# Stepwise mutation of an antibody Fv against ribosomal protein uL23

The target was large ribosomal subunit protein uL23 from Methanothermobacter thermautotrophicus.

Target sequence, with residues cited without a chain prefix: MDPYAVIMKPHVTEKSMNLIDQNNELAFVVMRKSTKKDVRRAFEELFAVKVERVNTQVTPRGQKIAYIKLAKEHSAEDIAVKLGVF

Starting heavy chain (HC) and light chain (LC), each numbered sequentially: VH: QVQLVQSGAEVKKPGSSVKVSCKASGGTFSHIAISWVRQAPGQGLEYLGWIFLNSGNTKYNEKFKGRVTITADKSTSTAYMELSSLRSEDTAVYYCARDLPVRGQRATAFAYWGQGTMVTVSS VL: DVVMTQSPLSLPVTLGQPASISCRSSQSIDENDYWTSFYWFQQRPGQSPRRLIYKISNRDSGVPDRFSGSGSGTDFTLKISRVEAEDVGVYYCMQELVLGYTFGQGTKLEIK

The predicted pose of the binder on its target:
């Protein structure tokens, strides 16, 4: 599965901004049909990091949002800066 | 002013290794990616890899995986590139370069460049 | 693996005349995609590379407006409307894919 078709774009809200700092966690809009395993695999490949956990939810408008917590040895803040999320 | 200042020229024998430094100054340091690029005499630019200075996370060009090690010293704002098992074709100018962070969008690549470090590998 | 192909590789130009450099990517680039982007760099003789254009068509600060970038998909162009003596050097395109980077071979621009 194409990793950058799975991980589509940052999901930026006040909640997701706080998660970066407070929980080493990032939020992304992901492919609707993707599983948590697909998201983990794609994200680890794209950013060369280890993912601790993925949680997903579907919004009322039908978007799937993934909340991706990175392992301690990696920095969600570094990725946030690269992507302009801060 | 953002500046990247690299270590001086090196002459090395085949089979040895070289470590080039790149000291960043000006601008925000802790969340910045430093990339390494080389250029053999009369040839084009070739990407080697990058490091986030704050976390130490790295990614390498597959061609150089296993021979290139990129590290950082956060306290001195300095990135290092080490190339091992040197061959004559590794003779090149080695550059470091830095992204420009942009709020609301992806950081733009290679906005600032170091002056280059000539590494000569000869028998 | 992304391959970036520039043409021409050598470009002799009469001072004051336009110049055009093409770059073709083996992988499509969408400027609205968060994961891909496209750049042009200039390297004057004896100097470090300098970024000219980011995100296909945006000039960096201090880059004269005679430089313009355009293109989409796999085909991109750098144009210099009126070549000046200071434009001598080698021009490189580069594709960014996520955290990977691939340069073209370079185009050497010379004054005839």
């Amino acid at each position: 599965m194409d990793p950058y078709a799975v991980i589509m774009k940052p999901h930026v809200t006040e909640k997701s901004m706080n998660l970066i700092d407070q929980n080493n966690e990032l939020a992304f809009v992901v492919m609707r049909k993707s599983t948590k395993k697909d998201v983990r695999r794609a994200f680890e490949e794209l950013f060369a990091v280890k993912v601790e956990r993925v949680n997903t939810q579907v919004t009322p408008r039908g978007q799937k949002i993934a909340y991706i917590k990175l392992a301690k040895e990696h920095s969600a803040e570094d990725i946030a800066v690269k992507l302009g999320v801060f | 002013q953002v500046q990247l200042v690299q270590s001086g020229a090196e002459v090395k024998k085949p089979g040895s290794s070289v470590k080039v430094s790149c000291k960043a100054s000006g601008g925000t340091f802790s969340h910045i990616a430093i990339s390494w690029v080389r250029q053999a005499p009369g040839q084009g630019l070739e990407y080697l890899g990058w490091i986030f200075l704050n976390s130490g996370n790295t990614k390498y060009n597959e061609k150089f995986k296993g021979r290139v090690t990129i590290t950082a010293d956060k306290s001195t704002s300095t990135a290092y590139m080490e190339l091992s098992s040197l061959r004559s074709e590794d003779t090149a100018v080695y550059y470091c370069a830095r992204d420009l962070p942009v709020r609301g969008q992806r950081a733009t690549a290679f906005a600032y460049w170091g002056q280059g470090t000539m590494v000569t590998v000869s028998s | 693996d992304v391959v970036m192909t520039q043409s021409p590789l050598s470009l002799p130009v009469t001072l004051g005349q336009p110049a055009s450099i093409s770059c073709r990517s083996s992988q499509s680039i969408d400027e609205n995609d968060y994961w891909t982007s496209f750049y042009w760099f200039q390297q004057r003789p004896g100097q470090s590379p300098r970024r000219l254009i980011y995100k296909i068509s945006n000039r960096d600060s201090g880059v004269p407006d005679r430089f313009s970038g355009s293109g989409s998909g796999t085909d991109f162009t750098l144009k210099i409307s009126r070549v000046e003596a200071e434009d001598v050097g080698v021009y490189y395109c580069m594709q960014e894919l996520v955290l990977g980077y691939t340069f073209g071979q370079g185009t050497k621009l010379e004054i005839k």

Every structure and binding effect described here was predicted by computation, not measured.

## Step 1: HC Q105K

With HC Q105K in place, the binder was predicted to underperform the starting design, which remained the current lead. In CDR-H3, HC Gln105 had formed a backbone-to-backbone hydrogen bond with Gly84, whereas the lysine only grazed Val81, Leu83 and Gly84. Neighbouring HC Arg103 and HC Gly104 also lost their bonds to the target backbone, suggesting that the mutation disturbed the loop's fit along the target's C-terminal tail.

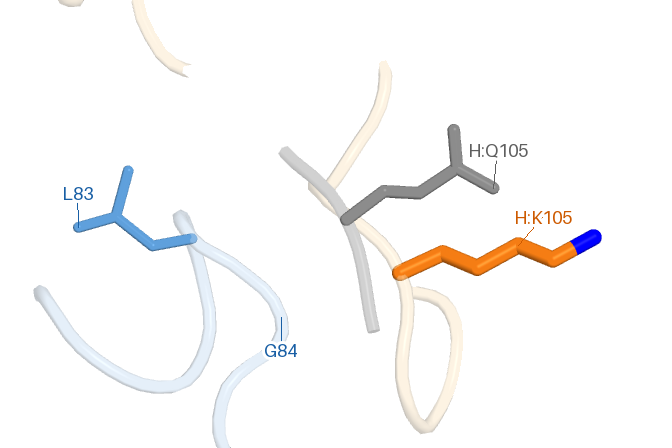
HC Q105K near Leu83 and Gly84, with the old side chain gray, the new one orange and target residues blue. In every panel, a dashed line is a polar contact in that particular model; some don't hold up in repeat predictions, and the text doesn't count them.

## Step 2: HC F52N, HC T58L and HC R103W

When HC F52N, HC T58L and HC R103W were introduced, predicted affinity fell. In CDR-H2, HC Asn52 added a hydrogen bond to the existing contact with Asp78, while HC Leu58 made no stable contact. HC Trp103 lay against Met17 and Phe86 but lacked the arginine's bond to the Phe86 backbone. The pose shifted, and HC His31 lost interactions with Glu77 and Asp78. No single mutation could be blamed, and none was kept.

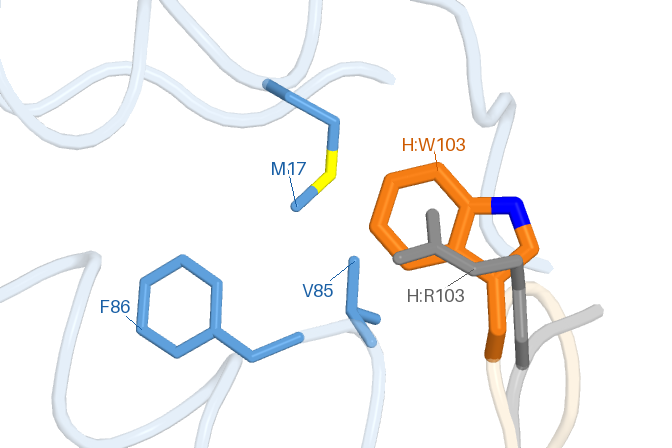
HC R103W near Met17, Val85 and Phe86, with the old binder overlaid on the new pose.

## Step 3: HC K59N, LC Y34H and LC L99Y

HC K59N, LC Y34H and LC L99Y probably left the modelled binder holding the target far less tightly, and were discarded. HC Asn59 lost the lysine's contact with Ala48. In CDR-L1, LC His34 merely brushed Leu83, where the tyrosine had covered Pro10 and Leu83. In CDR-L3, LC Tyr99 left the leucine's site at Phe47 and Lys82 for Val49, His74, Ser75 and Ile79 as the pose moved. Disrupted nonpolar packing at two light-chain sites may have contributed.

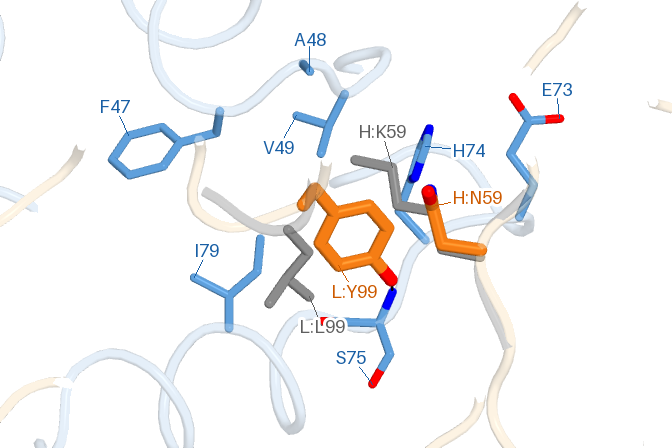
LC L99Y and HC K59N near Phe47, Ala48, Val49, His74, Ser75 and Ile79, with the old binder overlaid on the new pose.

## Step 4: HC F29S, HC D99E and HC R106P

Per the model, HC F29S, HC D99E and HC R106P probably enhanced recognition of the target, and this variant became the current lead. Neither residue at HC position 29, in CDR-H1, made a lasting contact. In CDR-H3, HC Glu99 preserved the aspartate's salt bridge to Lys82, HC Pro106 skimmed Lys82 and Leu83 as the arginine had, and HC Pro101 gained contact with Phe86. These small changes did not explain the gain, although removing a positive charge near Lys82 may have helped.

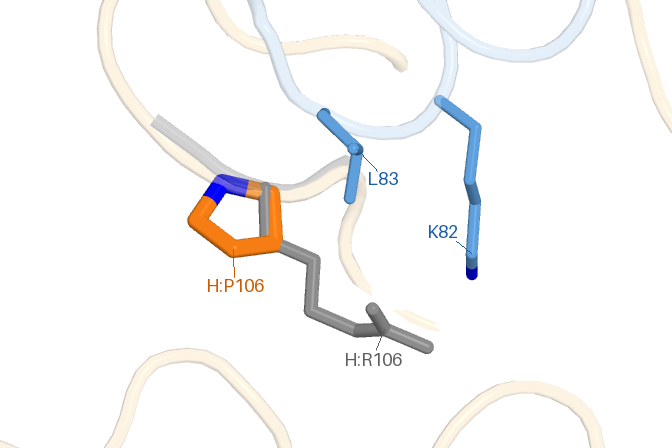
HC R106P beside Lys82 and Leu83.

## Step 5: HC N57V

With HC N57V in place, the binder roughly matched the current lead in predicted binding, and the mutation was not adopted. In CDR-H2, HC Asn57 had hydrogen-bonded to His74 and to the backbone of Phe47 and Ala48. Valine, whose side chain cannot form such bonds, instead rested against Ala48, Val49 and His74. Nonpolar contact apparently made up for the lost polar interactions.

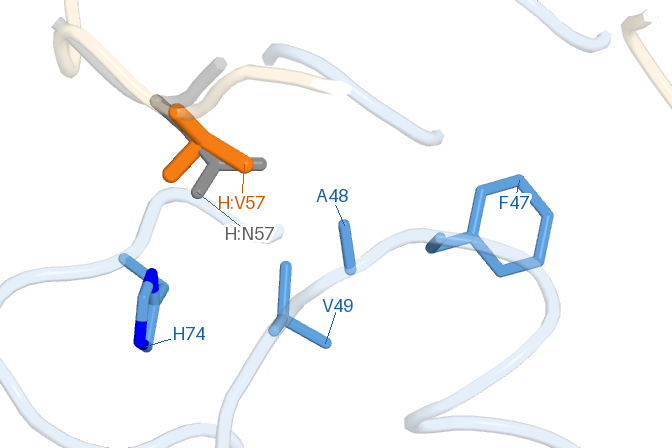
HC N57V among Phe47, Ala48, Val49 and His74.

## Step 6: LC L97R

When LC L97R was put into the binder, computed affinity rose, and the mutation joined the current lead. The CDR-L3 leucine had leaned on Tyr4. Arginine kept that contact and added a salt bridge to Asp2, its long chain suiting a site with an aromatic ring near an acidic group. The new charge pair likely outweighed the loss of adjacent packing by LC Val98 on Leu46 and LC Leu99 on Phe47.

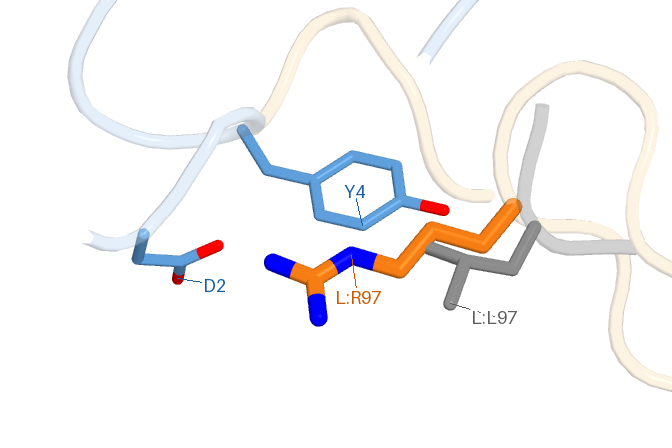
LC L97R beside Asp2 and Tyr4.

## Step 7: HC A33L, HC N57T and LC Y34F

HC A33L, HC N57T and LC Y34F probably tightened modelled binding, and all three were carried into the current lead. HC Leu33, like the alanine, made no persistent target contact. HC Thr57 exchanged the asparagine's bonds to the Phe47 and Ala48 backbone for packing and a hydrogen bond with His74. LC Phe34 stayed on Lys9 and Pro10 and replaced the tyrosine's bond to the Leu83 backbone with nonpolar contact. HC Trp50 and LC Leu99 also closed on Phe47. This step alone could not apportion the credit.

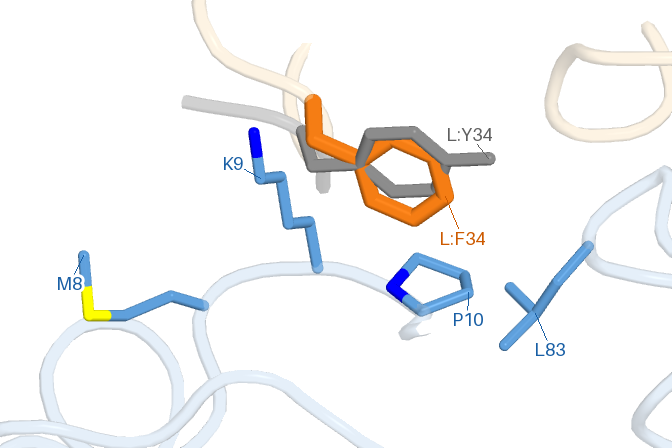
LC Y34F near Met8, Lys9, Pro10 and Leu83.

## Step 8: HC A107E

According to the model, HC A107E probably impaired recognition slightly, and it was dropped. The CDR-H3 glutamate retained the alanine's packing and backbone pairing with Lys82 and also reached Val81, but formed no salt bridge. Meanwhile, HC Pro101 lost Val81 and HC Trp50 lost Phe47. The larger, charged side chain may have unsettled the interface without finding a charge partner.

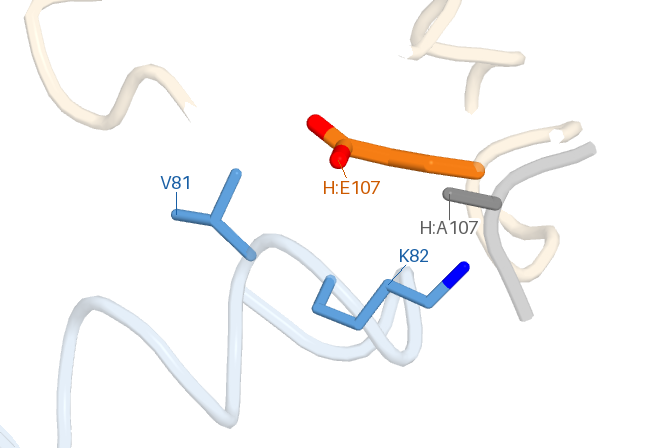
HC A107E beside Val81 and Lys82.

## Step 9: HC T57N, HC P106R and LC R97L

With HC T57N, HC P106R and LC R97L restoring three starting residues, the binder was predicted to fall far short of the current lead, which was retained. HC Asn57 regained bonds to the Phe47 and Ala48 backbone but lost the threonine's packing against His74. HC Arg106 placed a positive charge close to Lys82, and LC Leu97 gave up the Asp2 salt bridge. Both electrostatic changes were plausible causes, although only LC position 97 had been tested alone.

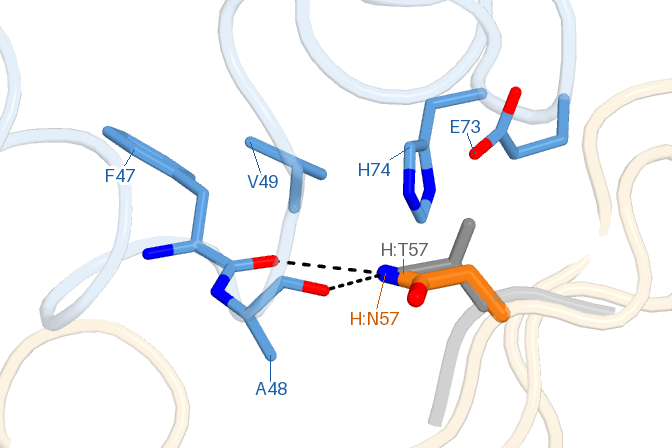
HC T57N near Phe47, Ala48, Val49, Glu73 and His74.

## Step 10: LC F34Y

When LC F34Y was introduced, predicted affinity held about level, and the phenylalanine stayed. Both rings covered Lys9, Pro10 and Leu83, and the tyrosine recovered its hydrogen bond to the Leu83 backbone with no evident benefit. The hydroxyl therefore seemed dispensable, and the gain in step 7 more likely came from one or both heavy-chain mutations.

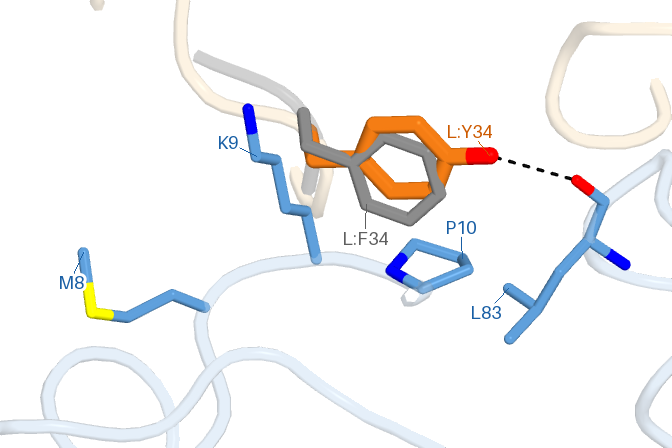
LC F34Y near Met8, Lys9, Pro10 and Leu83.

## Step 11: LC V98Y

LC V98Y probably left the binder attached less tightly in the model, and was not kept. The CDR-L3 valine had contacted Leu83, while tyrosine spread across Leu46, Phe47, Lys82 and Leu83. However, the heavy chain lost contacts between HC Trp50 and Phe47 and between HC Pro101 and Val81. The wider local footprint appeared to come at the expense of the fit elsewhere.

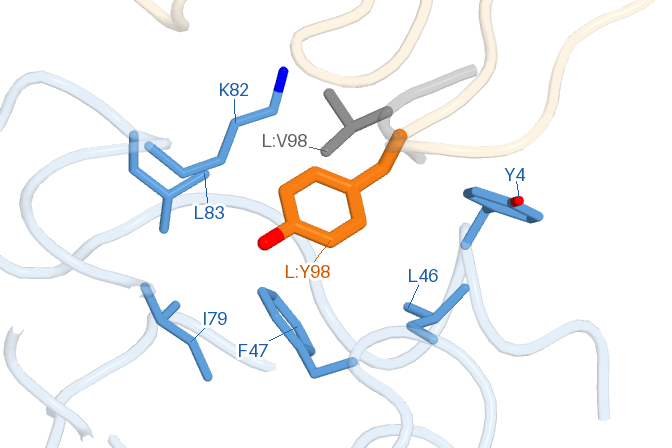
LC V98Y among Tyr4, Leu46, Phe47, Ile79, Lys82 and Leu83.

## Step 12: HC P101F

Per the model, HC P101F probably weakened recognition of the target, so the proline remained. Both residues sat against Val81, and the larger side chain found no additional partner. HC Trp50 lost Phe47 and HC Phe52 lost Lys82, despite new bonds to the target backbone elsewhere. Proline restricts backbone motion and may have held CDR-H3 in a favorable shape.

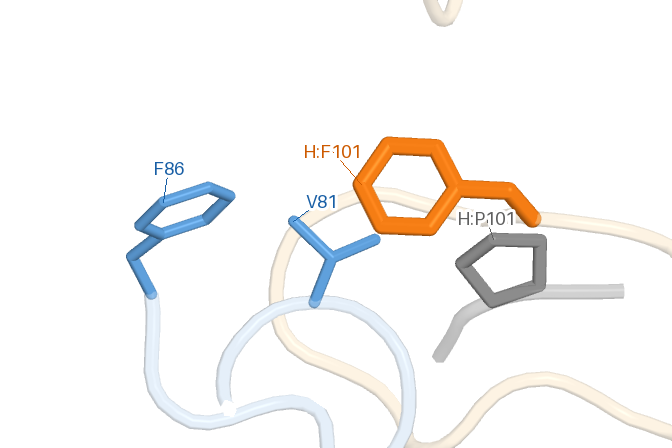
HC P101F beside Val81 and Phe86.

## Step 13: HC A107G, LC W35F and LC R97P

Carrying HC A107G, LC W35F and LC R97P, the binder was predicted to underperform the current lead by a wide margin, and the set was discarded. HC Gly107 kept the backbone pairing with Lys82 but lost the alanine's packing. In CDR-L1, LC Trp35 had hydrogen-bonded to the backbone of Tyr4, Ile7 and Met8. Phenylalanine, which lacks the indole NH, touched a broader patch but made none of those bonds. LC Pro97 still met Tyr4 but lost the hydrogen bond to it and the Asp2 salt bridge. Any of these losses could have contributed.

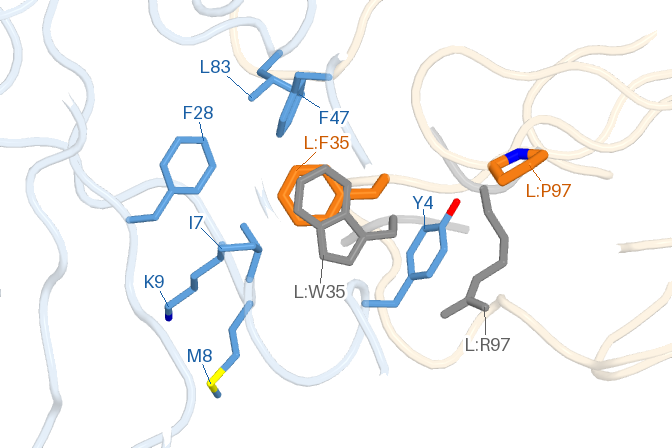
LC W35F and LC R97P near Tyr4, Ile7, Met8, Lys9, Phe28, Phe47 and Leu83.

## Step 14: HC R103W

When HC R103W was introduced alone, computed affinity was essentially unchanged, and the arginine was retained. Tryptophan preserved the packing against Phe86 without the hydrogen bond to its backbone, suggesting that this bond was not essential. The result also cast suspicion on the other mutations in step 2, although the surrounding sequence had since changed.

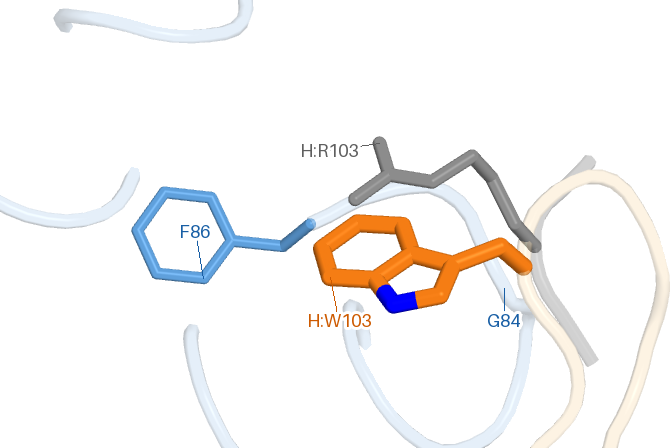
HC R103W beside Gly84 and Phe86.

## Step 15: HC K59Y, HC P106W and LC V98F

HC K59Y, HC P106W and LC V98F probably left modelled binding about as tight as before, and were not adopted. HC Tyr59 stayed on Ala48 but lost the lysine's bond to the Glu45 backbone. HC Trp106 pressed against Phe47, Lys82 and Leu83, where proline had made only glancing contact, and LC Phe98 traded Leu83 for Tyr4, Ile7, Leu46 and Phe47. Losses elsewhere, including the packing of LC Trp35 on Tyr4, may have offset the added aromatic contact.

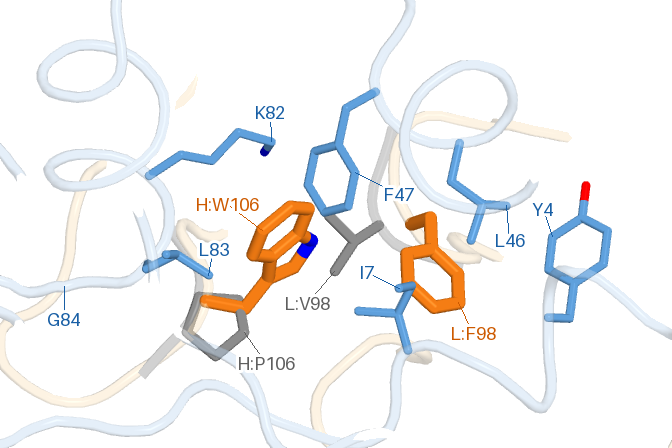
LC V98F and HC P106W near Tyr4, Ile7, Leu46, Phe47, Lys82 and Leu83.

## Step 16: HC H31N

In the model, HC H31N probably left recognition intact, and the current lead was unchanged. In CDR-H1, HC His31 had lain along the target helix at Glu77, Asp78 and Val81, hydrogen-bonding to both acids. Asparagine kept the Asp78 and Val81 interactions, implying that contact with Glu77 added little.

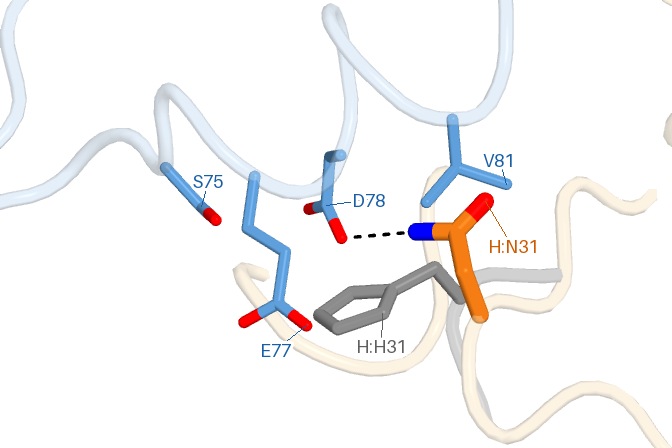
HC H31N near Ser75, Glu77, Asp78 and Val81.

## Final design

The best design emerged from step 7 and was predicted to bind far better than the start, with a confidently modelled interface. It carried HC F29S, HC A33L, HC N57T, HC D99E, HC R106P, LC Y34F and LC L97R.

Final sequence: VH: QVQLVQSGAEVKKPGSSVKVSCKASGGTSSHILISWVRQAPGQGLEYLGWIFLNSGTTKYNEKFKGRVTITADKSTSTAYMELSSLRSEDTAVYYCARELPVRGQPATAFAYWGQGTMVTVSS VL: DVVMTQSPLSLPVTLGQPASISCRSSQSIDENDFWTSFYWFQQRPGQSPRRLIYKISNRDSGVPDRFSGSGSGTDFTLKISRVEAEDVGVYYCMQERVLGYTFGQGTKLEIK

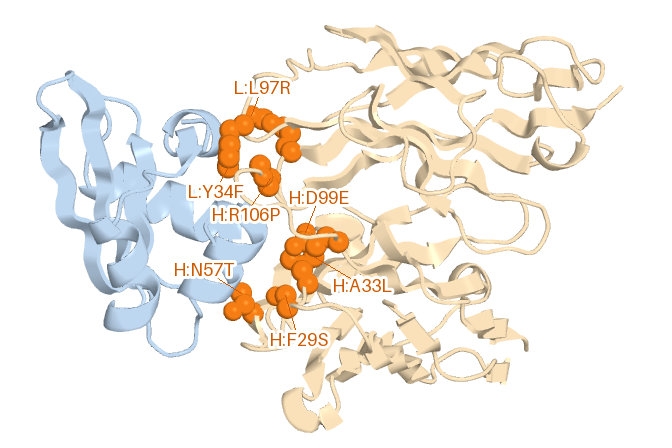
The final complex, with the target pale blue, the binder pale orange and side chains that differ from the start as orange spheres.

## What the predictions favored

The favored interface surrounded Lys82 with salt bridges from HC Glu99 and LC Glu96 and a backbone bond from HC Ala107, while HC Gly104 and HC Gln105 paired with the Gly84 backbone. Arginine at LC position 97, reaching both Asp2 and Tyr4, gave the only gain isolated to a single mutation.

On the target's nonpolar surface, the best design placed LC Trp35 against Tyr4, Ile7 and Met8, combining packing with bonds to their backbone, and either phenylalanine or tyrosine served at LC position 34. HC Trp50 and LC Leu99 covered Phe47, and loss of that HC Trp50 contact repeatedly accompanied weaker predicted binding. More tolerant sites were HC positions 31 (histidine or asparagine), 57 (asparagine, valine or the retained threonine) and 103 (arginine or tryptophan).

The predictions disfavored lysine at HC position 105, phenylalanine at HC position 101, tyrosine at LC position 98 and, mildly, glutamate at HC position 107. Combined mutations argued less directly against arginine at HC position 106 and against replacing LC Trp35 or LC Leu99. Overall, the predictions favored complementary charges and an undisturbed CDR-H3 over added bulk at the interface.